The target was a NIPSNAP protein from Alphaproteobacteria.

Target sequence: MPQIIEILLYKLTPGTGGAFFETMQSISVPLHKQNGIDVVWHGQSMHDPDGYGLIRAFADMPALEAAQSALYASEAWRAGPREAIVSRIVTATRIVIPMNADAVNGLRKQGYYAHSAGS

Starting nanobody, numbered sequentially along the chain: DVQLVESGGGLVQPGGSLRLSCAASGRTGALIIMGWFRQAPGKEREFIGAIDVGSGTTYYALSEKGRFTISRDNSKNTLYLQMNSLRPEDTAVYYCAAGLWLGTEAEAYDYWGQGTLVTVSS

Folding the sequences together gives this model.
């Protein structure tokens, strides 16, 4: 069945990419899953630790709009990761494209990327 | 940070028109969605509509479709609400909102203006 993916590209405040990844991995992505949102991939850009990518899948545009509206209006989002996420984003752009399930699964298998934080 | 400043509110007679403006400044590159809400006395904030900053796609609440038009001037980072055929029921404080995600609930938006009062009365 065809679905759509949203590809978000962020430029983050310099030096915050690692912390952003930790917030995404430990708080934001689990919260997405709890709200039925499929986070296909997220991570820092290999060439720029403060460049960030996020790929989410939805059945169609109405499903995307309803799911995002519900998540971002929720108390769990607003009292949880919102400030840490929103305050670090300097620019944001997105595209939404159709993608079949096999291609989505191929993206999912790539795993997440983060630069080493030196720990 | 992002700052939103509304202007253009005032007193108008029934059947009249007003154009509201919302100037955005600061980290406006982080904005994907901008929109309008209103709050009448004693009521909850009500979604009017929104625009995707990149694509220009507009979204309207069903009840406001046809009389109100949302537009944006990218070169000035300014959002507009053209309101026509105004009625006393349109009397409210009108708010500009912005963020990264579309929502019909006020809580989904990250940045808000101070509001501008529109009064429709003879």

All structures and effects on binding described here were computational predictions, not measurements.

The first design made the change D110G in the binder's CDR3, where Asp110 formed a salt bridge with the target's Arg82 and rested against Val86. The mutant was predicted to bind far less avidly than the starting nanobody, which remained the incumbent. Glycine held no steady contact, so the likely cost was the loss of both side-chain interactions, perhaps compounded by a looser loop.

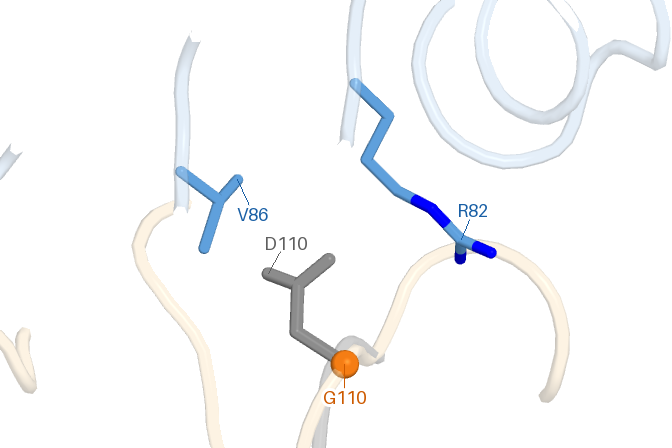
D110G beside the target's Arg82 and Val86, with the old side chain gray, the new residue orange and target residues blue. These views use one predicted model apiece and draw its polar contacts as dashes; only those that persist from model to model count as bonds in the text.

In CDR1, G29I replaced a glycine whose backbone was hydrogen-bonded to that of the target's Ala92. This form gripped far less tightly in the prediction. Isoleucine lay against the target's Thr91, but the backbone bond disappeared, as did the contact of binder Ala108 with target Ala73. A bulky nonpolar group may have pushed the loop off the target's strand.

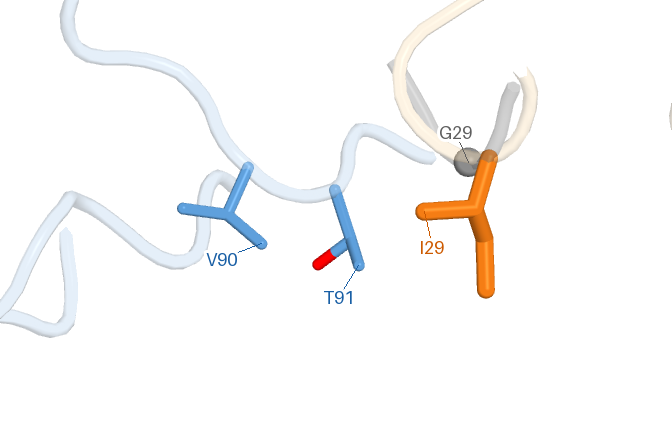
G29I with the target's Val90 and Thr91.

Y111K exchanged a CDR3 tyrosine that only grazed the target's Val86. The computed verdict was greatly reduced binding. Lysine found no lasting partner. So faint a contact hardly explained the loss, though the ring may have supported the loop's shape.

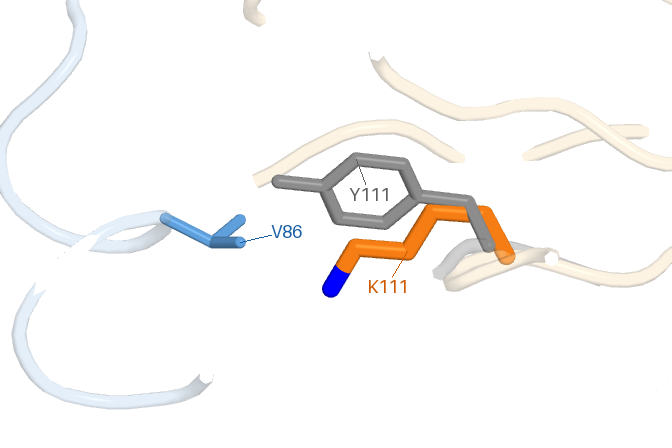
Y111K near the target's Val86.

A30M lengthened a CDR1 residue that sat against the target's Ile89 and shared a backbone hydrogen bond with Val90. The mutant was expected to bind more avidly, and it became the incumbent. Methionine kept both interactions. Elsewhere, binder Tyr111 settled onto target Val86, while binder Tyr59 left target Glu65. The longer, flexible side chain probably covered the nonpolar surface more fully.

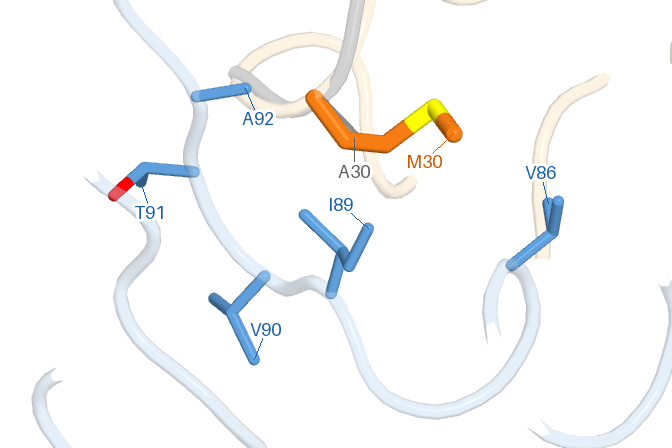
A30M among the target's Val86, Ile89, Val90, Thr91 and Ala92.

On that background, I32L altered a CDR1 side chain lying against the target's Ala92 and Arg94. The modelled grip tightened, and the change was carried forward with A30M. Leucine touched the same two residues, although binder Trp101 lost its hydrogen bond to target Tyr72. The contacts did not explain the gain; moving the branch point outward may simply have eased the fit.

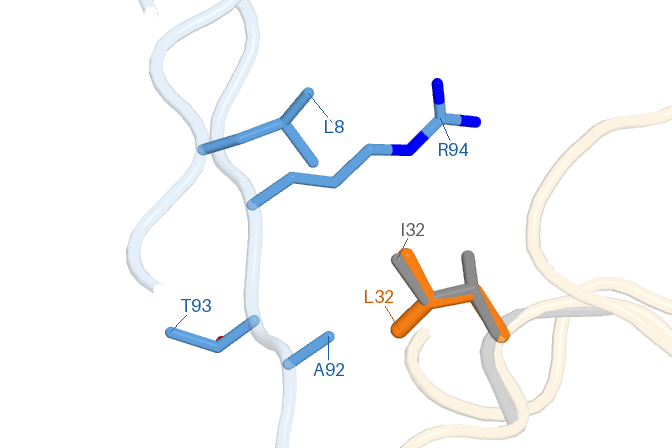
I32L with the target's Leu8, Ala92, Thr93 and Arg94.

G103S added a hydroxyl-bearing side chain in CDR3, where glycine had just brushed the target's Ser69. The predicted verdict was improved binding, and this design became the incumbent. The new serine nestled against Ser69 and hydrogen-bonded to it, suggesting that a small polar group suited this spot on the target's helix.

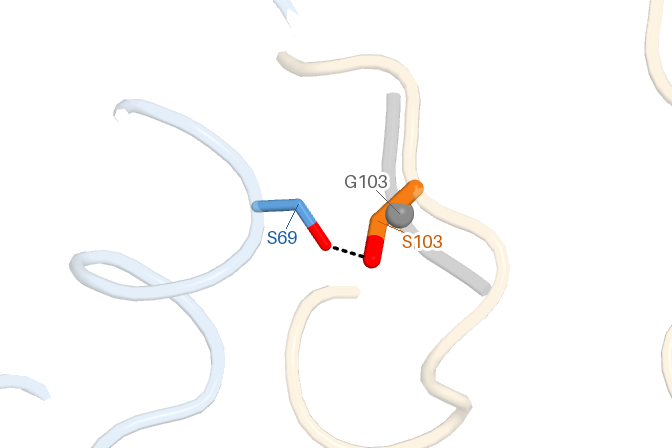
G103S beside the target's Ser69.

Next door, T104S removed a methyl group from a threonine that now scarcely reached the target's Ser69. The mutant was expected to bind much as the incumbent did, and it was not kept. Serine made the same marginal contact, so the methyl apparently contributed little.

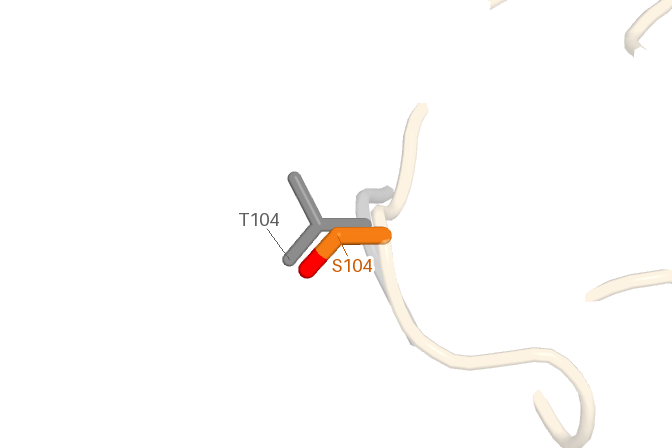
T104S, with no target residue close enough to be drawn.

L100V shortened a CDR3 leucine that lightly touched the target's Val86, Ile89 and Ala92. This form was computed to grip less tightly. Valine had no steady contact, although binder Arg27 gained one with target Val90 and binder Trp101 regained its hydrogen bond to target Tyr72. Leucine's reach toward the nonpolar patch probably mattered more than its light touch suggested.

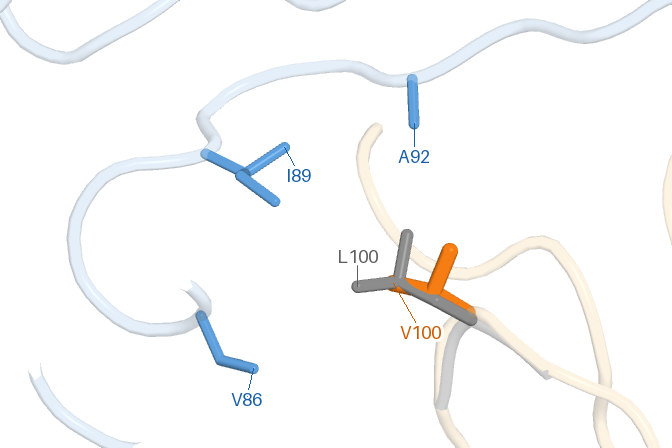
L100V with the target's Val86, Ile89 and Ala92.

G29T returned to the binder glycine that paired with the backbone of the target's Ala92. The modelled verdict was essentially unchanged binding, and glycine stayed. Threonine preserved the pairing, leaned on the target's Thr91, and hydrogen-bonded to both Thr91 and the Val90 backbone. These bonds may only have repaid the cost of taking polar groups out of water. Threonine seemed easier to accommodate than isoleucine, though the two were tried on different backgrounds.

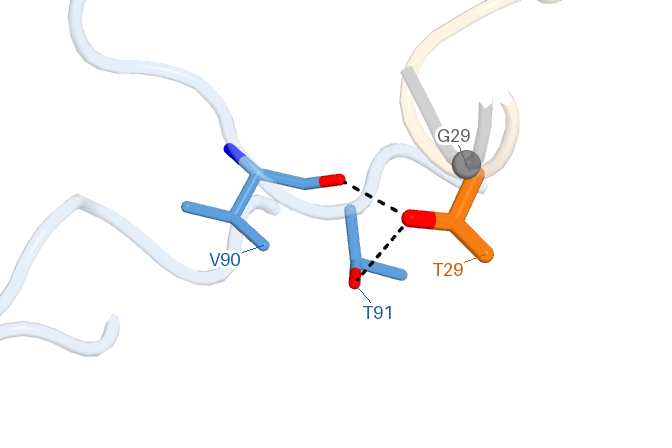
G29T beside the target's Val90 and Thr91.

R27Y replaced a CDR1 arginine that hydrogen-bonded to the target's backbone at Val86 and Ile89 and lay against Ser87. The mutant was predicted to bind less avidly than the incumbent. Tyrosine made no persistent contact, and binder Tyr111 slipped from target Val86. A rigid ring presumably could not imitate arginine's long reach and multiple hydrogen-bond donors.

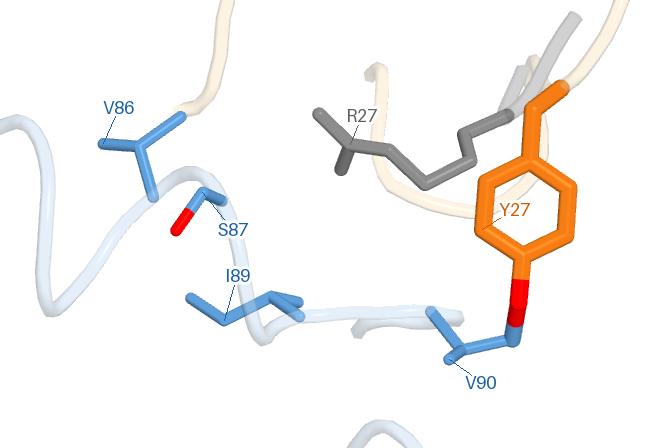
R27Y with the target's Val86, Ser87, Ile89 and Val90.

L102F put an aromatic ring in CDR3 where leucine rested on the target's Glu65. In the prediction this form gripped about as tightly, leaving the incumbent in place. Phenylalanine met the same residue, and its extra surface apparently found little to cover.

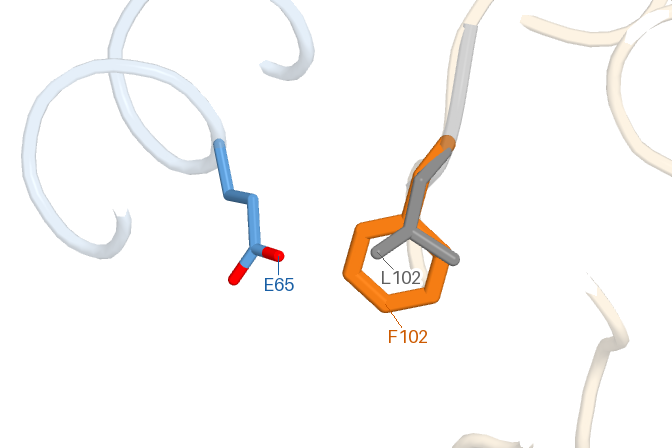
L102F beside the target's Glu65.

D110Y revisited the binder aspartate that paired with the target's Arg82 and touched Val86. The computed verdict was little change in binding, and aspartate was retained. Tyrosine lay against both residues and hydrogen-bonded to the target's Glu83. Set beside the glycine result, this suggested that the salt bridge was replaceable, provided other contacts took over.

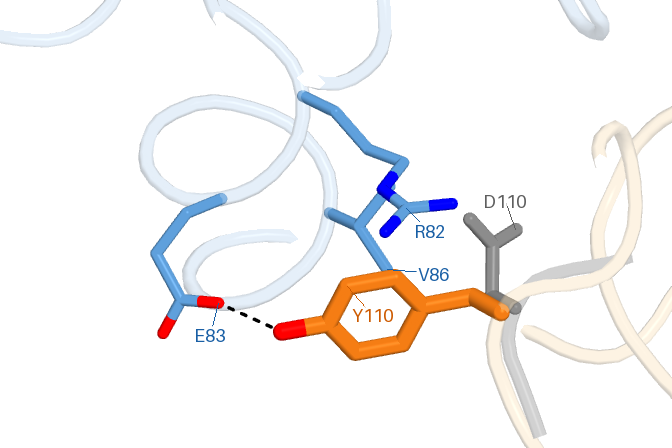
D110Y with the target's Arg82, Glu83 and Val86.

L102Y placed a phenol at the binder position where leucine met the target's Glu65. The mutant was expected to bind about as well as the incumbent and was not adopted. Tyrosine kept the contact, and binder Tyr59 gained a hydrogen bond to Glu65. The site seemed indifferent among these large side chains.

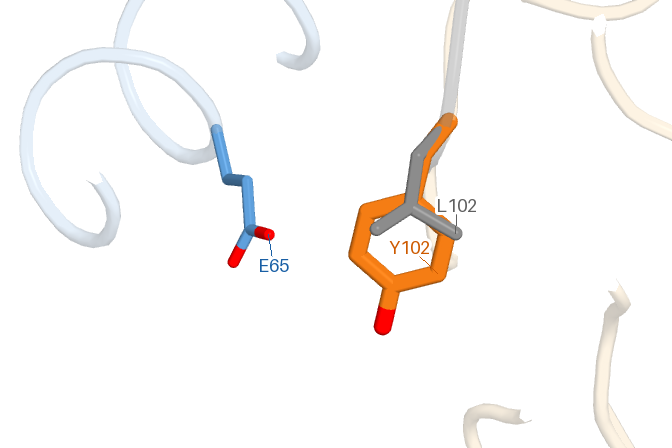
L102Y beside the target's Glu65.

L32N substituted a polar amide for the binder leucine lying on the target's Ala92 and Arg94. This form had a weaker predicted grip. Asparagine only skimmed Ala92 and no longer lay against Arg94. The alanine methyl and the aliphatic stem of arginine probably called for a nonpolar partner.

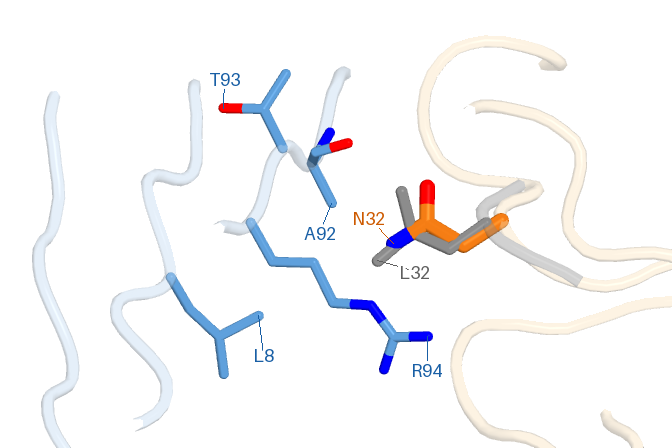
L32N with the target's Leu8, Ala92, Thr93 and Arg94.

L100D introduced a charge where the binder's leucine grazed the target's Val86, Ile89 and Ala92. The modelled verdict was sharply reduced binding. A backbone hydrogen bond formed to the target's Arg94, but binder Arg27 lost its contact with target Ser87, and binder Asp110 its contact with target Val86. A carboxylate was probably costly beside this nonpolar patch.

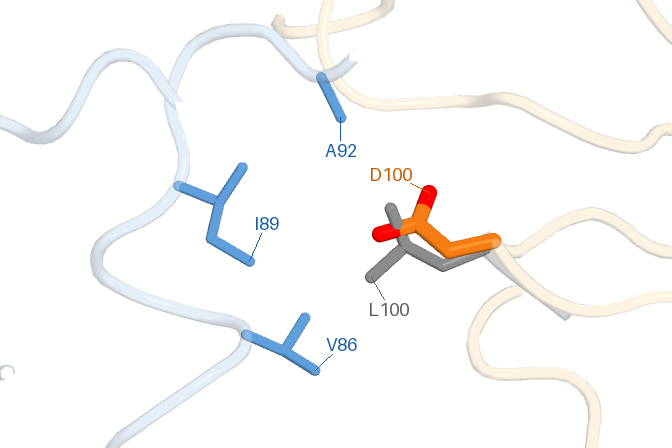
L100D near the target's Val86, Ile89 and Ala92.

S103Y enlarged the binder serine that touched and hydrogen-bonded to the target's Ser69. The mutant was predicted to bind far less avidly than the incumbent. Tyrosine pressed on the target's Ser69 and Tyr72, and binder Leu100 closed on target Val86, but the hydrogen bond was gone. The ring likely crowded a space suited to a small residue.

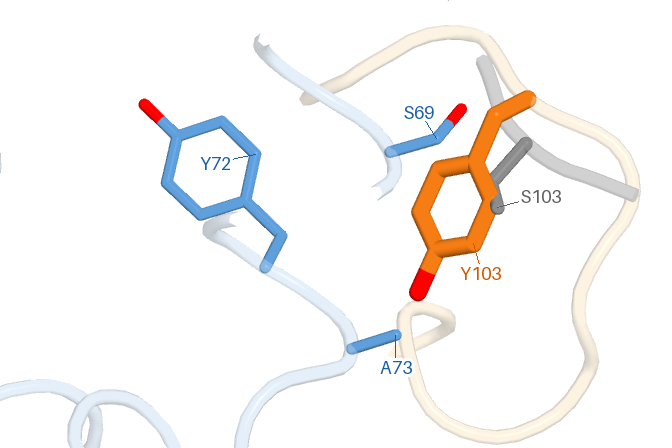
S103Y with the target's Ser69, Tyr72 and Ala73.

L100S put a small, neutral polar residue in place of the binder leucine bordering the target's Val86, Ile89 and Ala92. This form was computed to grip far less tightly. Like aspartate, serine made a backbone hydrogen bond to the target's Arg94, while binder Trp101 gained a contact with target Gln68. Since no charge was involved here, lost nonpolar bulk best explained all three results at this position.

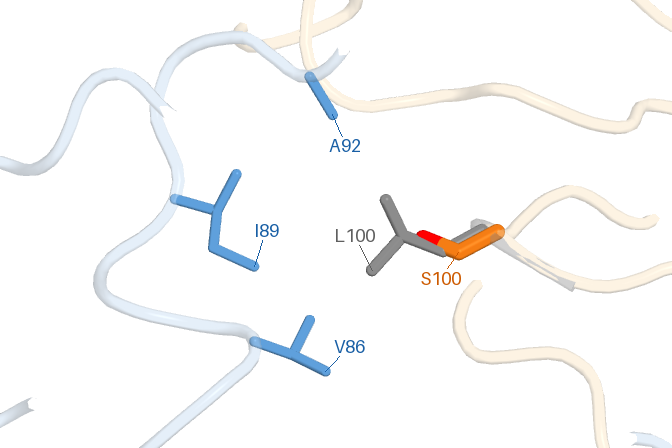
L100S near the target's Val86, Ile89 and Ala92.

E105T removed the charge from a CDR3 residue resting on the target's Ala73. The predicted verdict was roughly unchanged binding, and the incumbent stood. Threonine made the same contact, which apparently needed neither glutamate's length nor its charge.

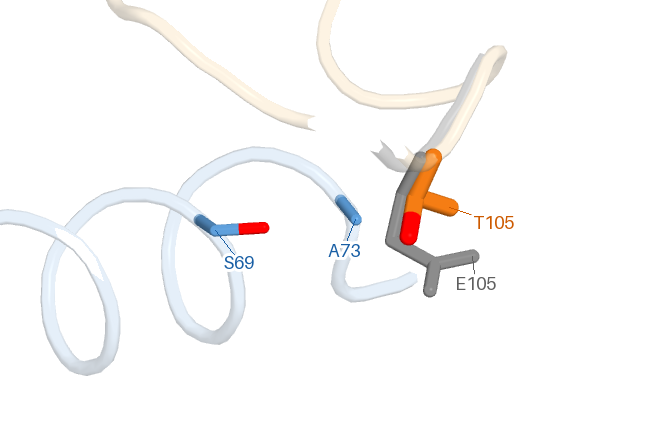
E105T with the target's Ser69 and Ala73.

The best design overall combined A30M, I32L and G103S. It was predicted to bind far better than the starting nanobody, and its interface was modelled with confidence.

Final sequence: DVQLVESGGGLVQPGGSLRLSCAASGRTGMLLIMGWFRQAPGKEREFIGAIDVGSGTTYYALSEKGRFTISRDNSKNTLYLQMNSLRPEDTAVYYCAAGLWLSTEAEAYDYWGQGTLVTVSS

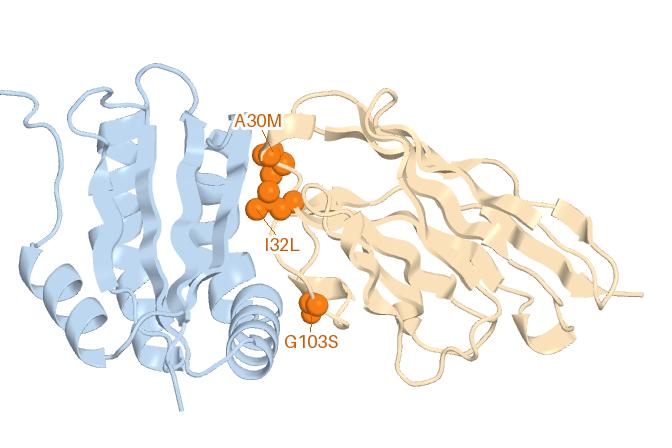
The final complex, with the target pale blue, the binder pale orange and side chains that differ from the start as orange spheres.

The predictions favored a binder that engaged the target's strand at Val90 to Arg94 together with the neighboring helices. Along the strand, they preferred backbone pairing through binder positions 29 and 30, with glycine or threonine at 29, methionine at 30 and leucine at 32. Binder Arg27 supplied hydrogen bonds to the target's backbone, and binder Leu100 offered nonpolar reach toward target Val86, Ile89 and Ala92.

Against the helices, the predictions favored a small hydrogen-bonding residue at binder position 103, tyrosine over lysine at 111, and a side chain at 110 able to engage target Arg82 and Val86. Binder Trp101 lay against target Tyr72, Trp77 and Val86, and binder Asp52 formed a salt bridge with target Arg94, but neither was varied. Binder positions 102, 104 and 105 tolerated the changes tried without benefit. The models disfavored bulky replacements such as isoleucine at 29 or tyrosine at 103, a polar amide at 32, shorter or polar residues at 100, tyrosine at 27 and glycine at 110.